Substitutions in a nanobody directed at Vibrio TilS

The target is tRNA lysidine(34) synthetase TilS from Vibrio: RAIQTDTALLLPEQLGELTLSTNSEQATIAMPPHPELLRVTFNPEGLSAHPTTRNHSRKLKKLFQEYNVPSWLRRQIPILMYQDQVVAVGDLFVDQAFSGQDCELIWRKSL

The starting nanobody, numbered sequentially like the target, is: DVQLQESGGGSVQAGGSLTLSCTASGLDYSYYNTGWYRQAPGKERELIATIFRLGIAFYKDSVQGRFIITRDNTGDNTKSTVTLQMNRLKPEDTAVYYCNTLNTRTLENTWGQGTRVTVSS

Predicted complex (target, then binder):
């Protein structure tokens, strides 16, 4: 699913809204060279990431365990992707390769 | 430096309601996720309800529709109170209930001491 900056993306099945905000004082993400390639997925299968809080890349299955996300919850957490790379996972972490101060991924309950 | 105070457990007849409370005090809860876990006799501890930093909540199927998790933080986020409203309780809900907070920046967990809930038929 495509995402645009500073516009709320309404997620399916009451999963709330996702906003890629460029006006945040809490920015944590570096904008990639082709932001039009950013996509949102809920399928964590086969993905790996390197959170800024860790020293190693790990499979998302392992990272979900560390972030207290049980198996029944894993397919409900939005994953920001750039091509085949994980950029950020919900409000849990940002991948080190995309760490910066251009924007923030905000995941909140719908109004 | 996170300190948790749990309250609200006890005994109730089936069909009744209880409210559990978990109050955390510390520096900044704006980046913490909070969950309620339970452990029934002879079973593993399981997450049954969680609330993410900006208010979105999820429930395990066994409690969906009966339990409601909410969070109320002070404006400076130095105190966070998370409640679990448990309605239409069943004997199968009998367990020790634990509050957990996760610092999403350090992955440090803090657990409450547990509060017993007994639902009689």
């Amino acid at each position: 699913r495509a995402i645009q900056t500073d516009t709320a993306l309404l997620l399916p099945e009451q999963l709330g809204e996702l906003t890629l905000s460029t006006n945040s004082e809490q920015a944590t993400i570096a904008m990639p060279p082709h932001p039009e390639l950013l996509r949102v997925t809920f399928n964590p299968e086969g993905l790996s990431a390197h959170p800024t809080t860790r020293n190693h890349s790990r499979k998302l299955k392992k990272l979900f365990q560390e972030y207290n996300v049980p198996s029944w919850l894993r397919r409900q957490i939005p994953i920001l992707m750039y091509q085949d790379q994980v950029v950020a996972v919900g409000d849990l972490f940002v991948d080190q390769a995309f760490s910066g101060q251009d924007c923030e991924l905000i995941w909140r309950k719908s109004l | 430096d996170v300190q948790l105070q749990e309250s609200g457990g006890g005994s109730v007849q089936a069909g009744g309601s209880l409210t559990l409370s978990c109050t955390a005090s510390g520096l900044d809860y704006s980046y913490y996720n909070t969950g309620w876990y339970r452990q029934a006799p002879g079973k593993e501890r399981e997450l049954i309800a969680t609330i993410f930093r900006l208010g979105i909540a999820f429930y395990k199927d066994s409690v969906q529709g009966r339990f409601i998790i909410t969070r109320d933080n002070t404006g400076d986020n130095t105190k966070s109170t998370v409640t679990l409203q448990m309605n239409r309780l069943k004997p199968e809900d009998t367990a020790v209930y634990y509050c957990n907070t996760l610092n999403t920046r350090t992955l440090e967990n803090t657990w409450g001491q547990g509060t017993r809930v007994t639902v009689s038929s």

All structures and binding changes described here are computed predictions, not laboratory measurements.

The first candidate combines R53S, F58Y and L102Y. The predicted verdict is greatly reduced binding relative to the starting design, which remains the template for further substitutions. In that template, CDR2 residue R53 forms a salt bridge and a backbone hydrogen bond with target D91, while F58 rests against target L15, L73, Q76 and W107. In CDR3, L102 meets target Y67 and N68. The candidate yields no reliable pose, so the lost charge cannot be weighed against the two added tyrosines.

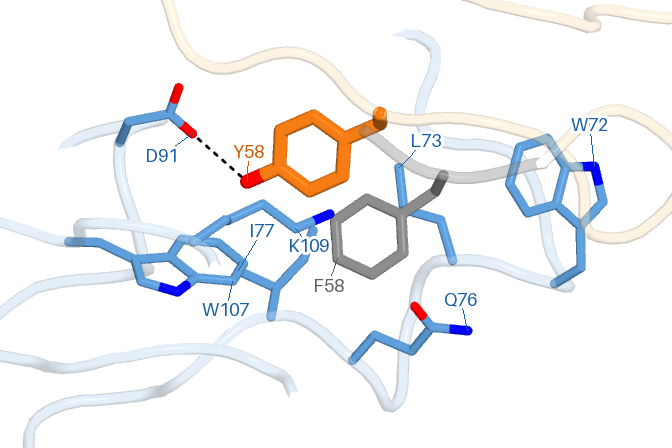
F58Y is shown near target L73, Q76 and W107, with the old side chain gray, the new one orange and target residues blue. In every panel, a dashed line is a polar contact in that particular model; the text counts only contacts that most of the models share.

Under S30R and L54R, the predicted affinity moves upward, and this candidate becomes the template. Position 30, in CDR1, makes no lasting contact before or after. In CDR2, L54 lies against target W107 and R108, whereas its replacement forms salt bridges with target D91 and E104. Pairing a positive charge with these carboxylates is the likelier source of the gain, even though binder R53 loses its backbone hydrogen bond to D91.

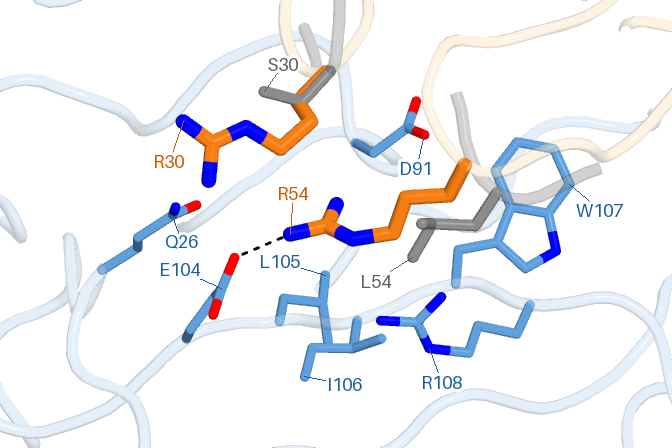
L54R and S30R are shown with target Q26, D91, E104, W107 and R108.

In simulations of the complex, the candidate bearing T50S, I56V and L107E binds far less favorably than the template. Two substitutions trim CDR2: T50 only grazes target L73, and I56 sits against target W107 and K109. The third puts a carboxylate in place of a CDR3 leucine that contacts target R54, E66 and Y67. Lost hydrophobic contact and repulsion from E66 are plausible costs, but no dependable pose emerges to support them.

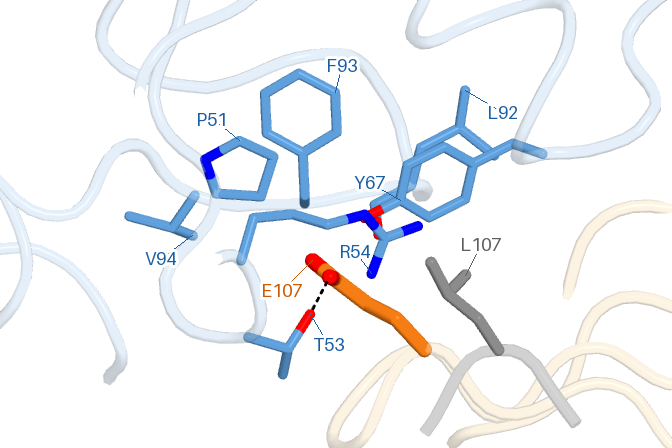
L107E is shown with target T53, R54, Y67 and L92.

For the N33I candidate, the modelled interface binds better, and the substitution is kept. This CDR1 position lies at the margin, where asparagine brushes target L92 and isoleucine brushes both D91 and L92. Elsewhere, binder R53 recovers its backbone hydrogen bond to D91, and binder I56 reaches target L15. With so little direct contact, the nonpolar side chain may act by helping to seat the neighboring CDR2 loop.

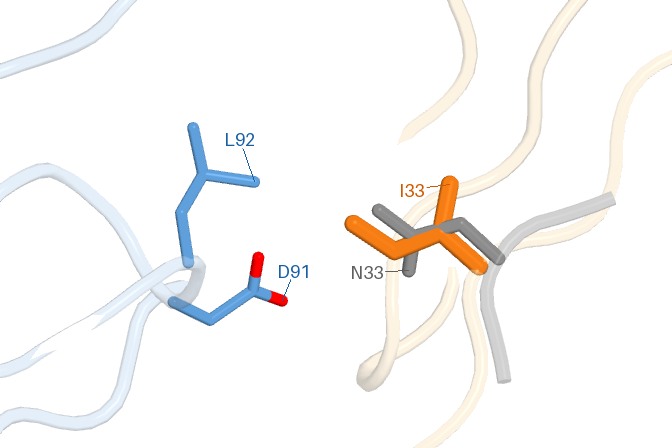
N33I is shown beside target D91 and L92.

With R53Y, N100T and T104S, the computed affinity declines sharply, and the template stands. Binder R53 lies against target D91 and hydrogen bonds with it, but tyrosine scarcely reaches that residue. In CDR3, N100 hydrogen bonds to target N68, while the shorter threonine finds no regular partner. Position 104, only lightly engaged to begin with, retains just a glancing contact with target T53. Two polar anchors disappear together, and either could account for much of the decline.

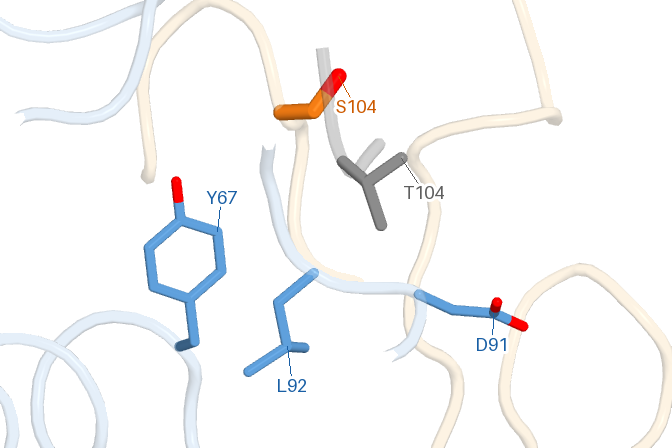
T104S is shown with target Y67, D91 and L92.

Taken alone, I56V is predicted to be affinity-neutral, and it is not adopted. Isoleucine contacts target L15, W107 and K109; valine, one carbon smaller, contacts W107 and R108. Binder R54 also gains a backbone-to-backbone hydrogen bond with K109. Either branched side chain covers the tryptophan, and the changes around it appear to balance.

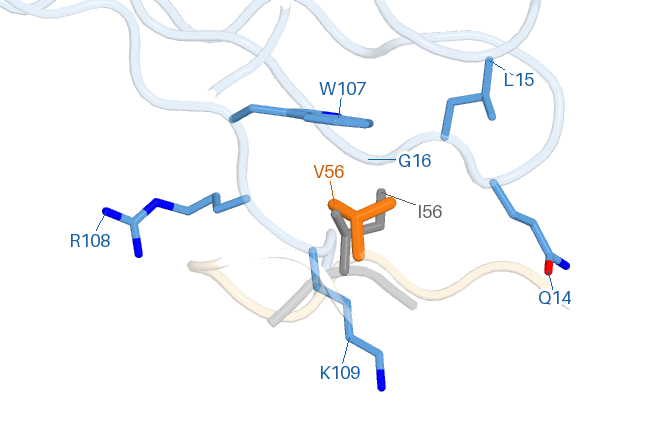
I56V is shown with target L15, W107, R108 and K109.

The predicted verdict on R30H, Y31H and L102H is reduced binding, so the template is unchanged. In CDR1, H30 makes firmer contact with target Q26, while H31 loses the tyrosine's faint contact with it. H102 stays against target Y67 and N68 and adds a hydrogen bond to N68. However, binder N100 loses its own bond to N68, and binder F52 parts from target I77 and L92. The new contacts seem to be poor compensation for the established ones.

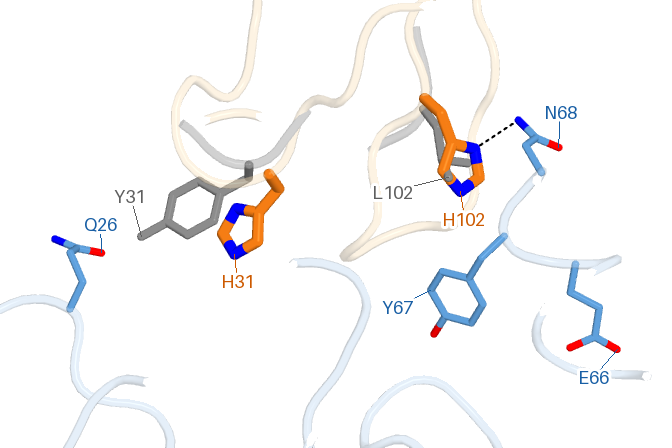
L102H and Y31H are shown with target Q26, E66, Y67 and N68.

Under I56V, F58I and T104V, the modelled affinity rises, and all three enter the template. V56 contacts target L15, W107 and R108. I58 preserves the phenylalanine's contacts with target L15, L73, Q76 and W107, so this largely hydrophobic patch does not require an aromatic partner. Replacing the hydroxyl of T104 with a methyl group turns a marginal contact with target L92 into real packing. Since I56V alone is predicted to be neutral, the gain probably involves one or both of the other substitutions.

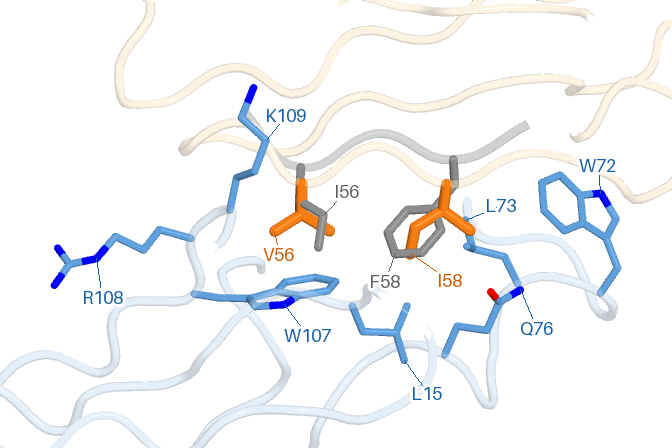
F58I and I56V are shown with target L15, L73, Q76, W107 and R108.

In simulations, the Y59V candidate binds about as favorably as the template, which is retained. Both side chains merely skim target W72 from the end of CDR2. Binder R54 gains contact with target W107, while binder V104 loses contact with target L92. The tyrosine ring appears to contribute little to recognition.

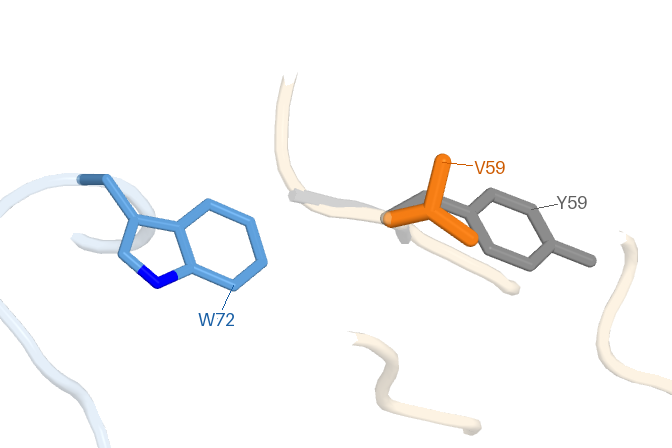
Y59V is shown beside target W72.

For the candidate with R30H, T50L and L102Y, the interface is predicted to bind much worse, and it is set aside. H30 has no persistent contact, L50 approaches target L73 no better than threonine does, and Y102 meets target Y67 just as leucine does. Meanwhile, binder F52 loses target L73 and L92, and the bond from binder N100 to target N68 breaks. The larger side chains at 50 and 102 may displace their neighbors, at a cost that a regained salt bridge between binder R53 and target D91 does not repay.

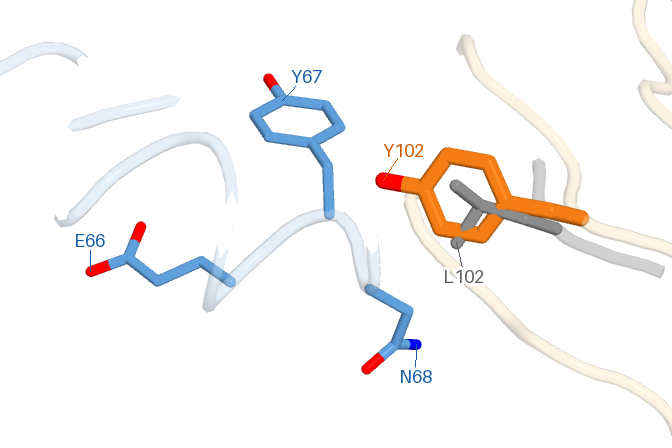
L102Y is shown with target E66, Y67 and N68.

With G55Y, L102I and R105W, the computed affinity falls far below that of the template, which stays in place. Binder G55 and R105 lie at the fringe, near target K109 and T53 respectively, and L102 rests on target Y67. Large rings could crowd these edges, and losing glycine could restrict the CDR2 turn. The model finds no convincing pose, however, so the cause remains open.

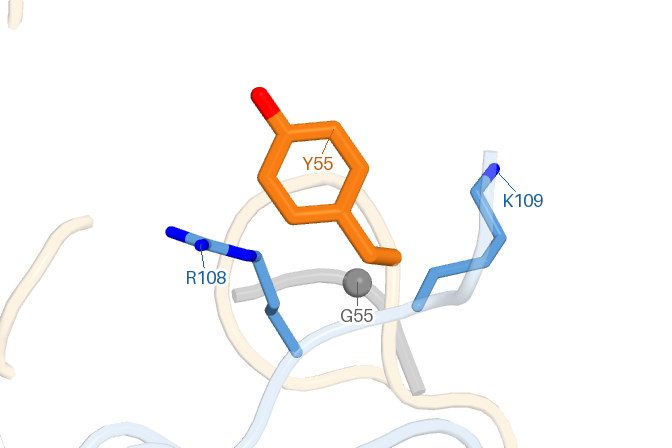
G55Y is shown near target R108 and K109, with the candidate laid onto the template's pose.

The pair R54D and L102I is classed by the prediction as strongly affinity-reducing and is discarded. In the template, binder R54 forms a salt bridge with target E104 and lies along target I106 and R108, despite sharing the latter's charge. Aspartate would remove that bridge and bring a negative charge toward E104. This is a reasonable explanation, but there is no trustworthy pose, and L102I may also disturb the contact with target Y67.

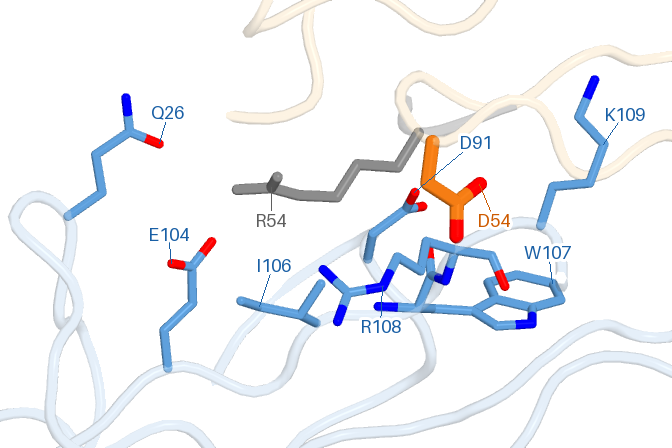
R54D is shown with target D91, E104, I106 and R108, with the candidate laid onto the template's pose.

The predicted verdict on F52I and V56I is a large loss of binding, and neither is kept. Binder F52 spans target L73, I77, D91, L92 and W107, whereas isoleucine reaches only D91 and W107. I56 holds on to target W107 and R108 but trades L15 for K109. Binder I58, N100 and V104 also lose contacts. Because isoleucine and valine are nearly interchangeable at 56 in an earlier template, removal of the broad ring at 52 is the more probable cause.

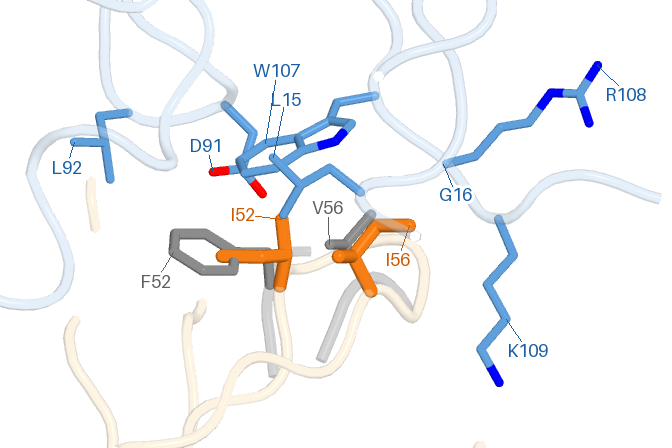
V56I and F52I are shown with target L15, D91, L92 and W107.

Under Y59I, L102K and L107F, the predicted affinity drops steeply, leaving the template as it is. I59 remains peripheral to target W72, K102 still lies against target Y67, and F107 adds target T53 to its contact with Y67. Yet binder F52 again loses target L92, and binder N100 loses its bond to target N68. The added charge or bulk in CDR3 may unsettle the surrounding fit.

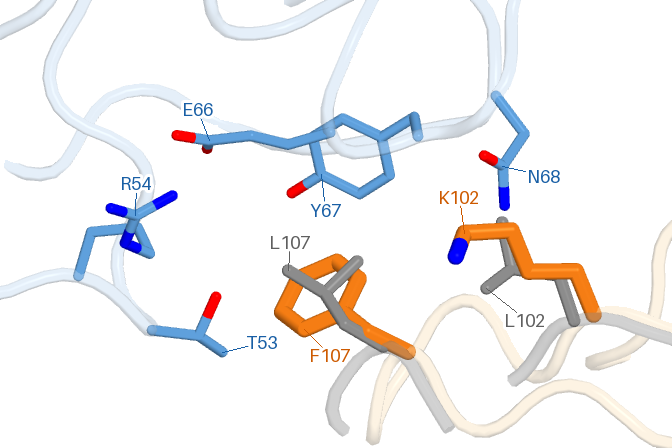
L107F and L102K are shown with target T53, R54, E66, Y67 and N68.

In simulations, the Y59F candidate binds about as well as the template and does not replace it. Removing the hydroxyl leaves the same slight contact with target W72. Together with the valine result, this suggests that position 59 is tolerant because it hardly takes part in the interface.

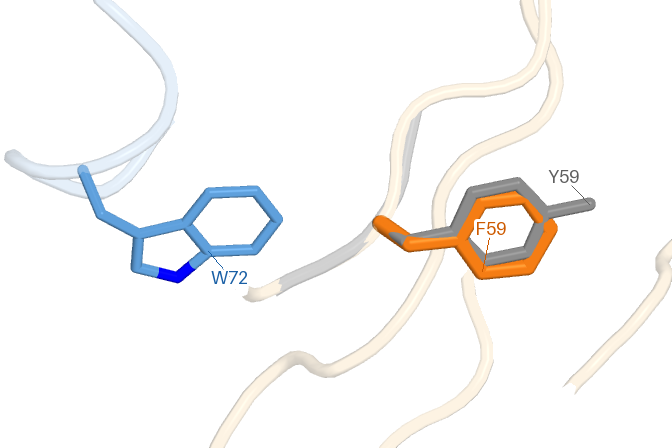
Y59F is shown beside target W72.

For the candidate with Y31W and L107F, the modelled interface binds worse, and the template is kept. Both larger side chains gain contact, W31 with target Q26 and F107 with target T53. But binder L102 comes away from target Y67, binder F52 from target L92, and binder N100 from target N68. The last two losses occur in both candidates carrying F107, which suggests that the ring crowds CDR3, although L107F is never tested alone.

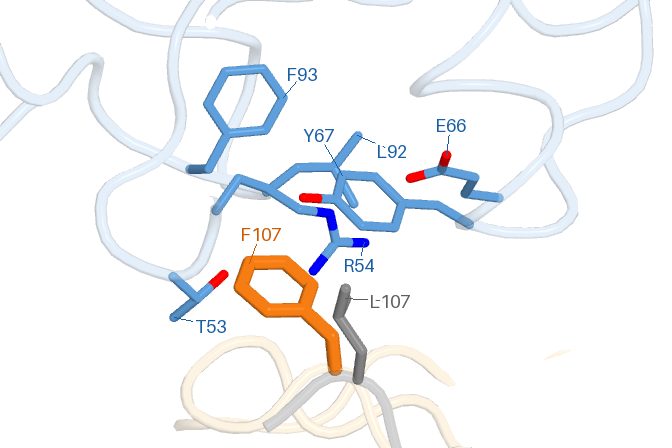
L107F is shown with target T53, R54, E66 and Y67.

With R53V and G55A, the computed affinity declines greatly, and the candidate is rejected. V53 keeps its own backbone hydrogen bond and its packing with target D91, but cannot supply arginine's additional bond to the D91 backbone. A55 loses glycine's faint contact with target K109, and binder V56 separates from target L15. The missing guanidinium group, a strained turn, or both may be responsible.

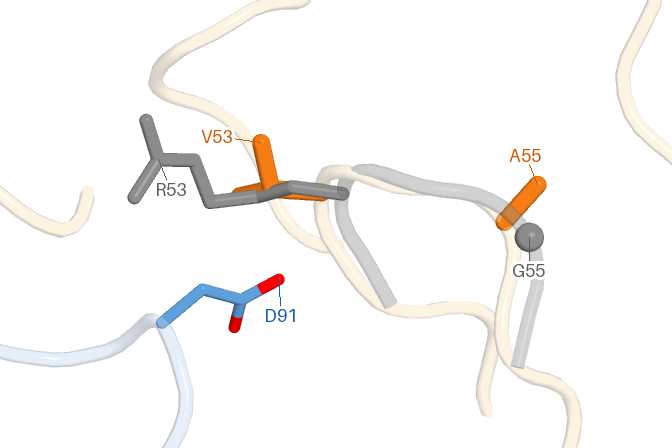
R53V and G55A are shown with target D91.

The best design overall carries S30R, N33I, L54R, I56V, F58I and T104V. It has a confidently modelled interface and is predicted to bind far better than the starting nanobody: DVQLQESGGGSVQAGGSLTLSCTASGLDYRYYITGWYRQAPGKERELIATIFRRGVAIYKDSVQGRFIITRDNTGDNTKSTVTLQMNRLKPEDTAVYYCNTLNVRTLENTWGQGTRVTVSS

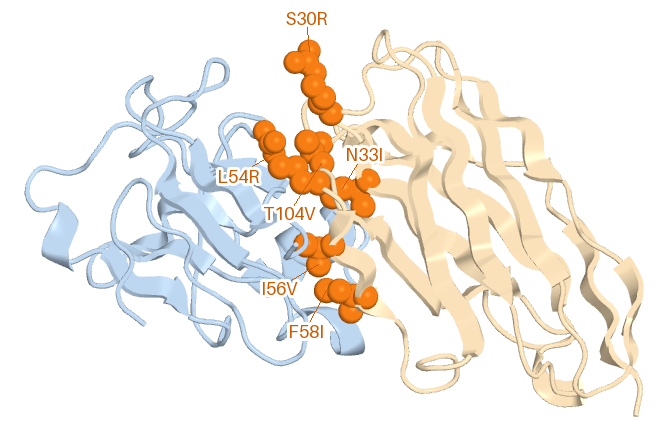
The whole final complex is shown with the target pale blue, the binder pale orange and the side chains that differ from the start as orange spheres.

On this target, the predictions favor a CDR2 loop that joins hydrophobic packing with positive charge. Binder position 52 suits a phenylalanine spanning target L73, I77, L92 and W107, while branched aliphatic residues at 56 and 58 cover target L15 and W107. Arginine at 53 supplies hydrogen bonds to target D91, and arginine at 54 pairs with target E104. Isoleucine at 33 appears to support this arrangement from the side.

In CDR3, the favored pattern is asparagine at 100 and 109 bonding to target N68, leucine at 102 and 107 against target Y67, and valine at 104 against target L92. Framework L47 and K60 complete the interface around target W72, though neither is varied, and binder position 59 tolerates valine or phenylalanine.

The predictions disfavor candidates that shrink F52, place an acid at 54 or 107, enlarge 107, or replace R53, G55 or L102, with the caution that each of these changes comes with others. New contacts at the rim bring no predicted benefit when F52 loses its packing or N100 loses its hydrogen bond.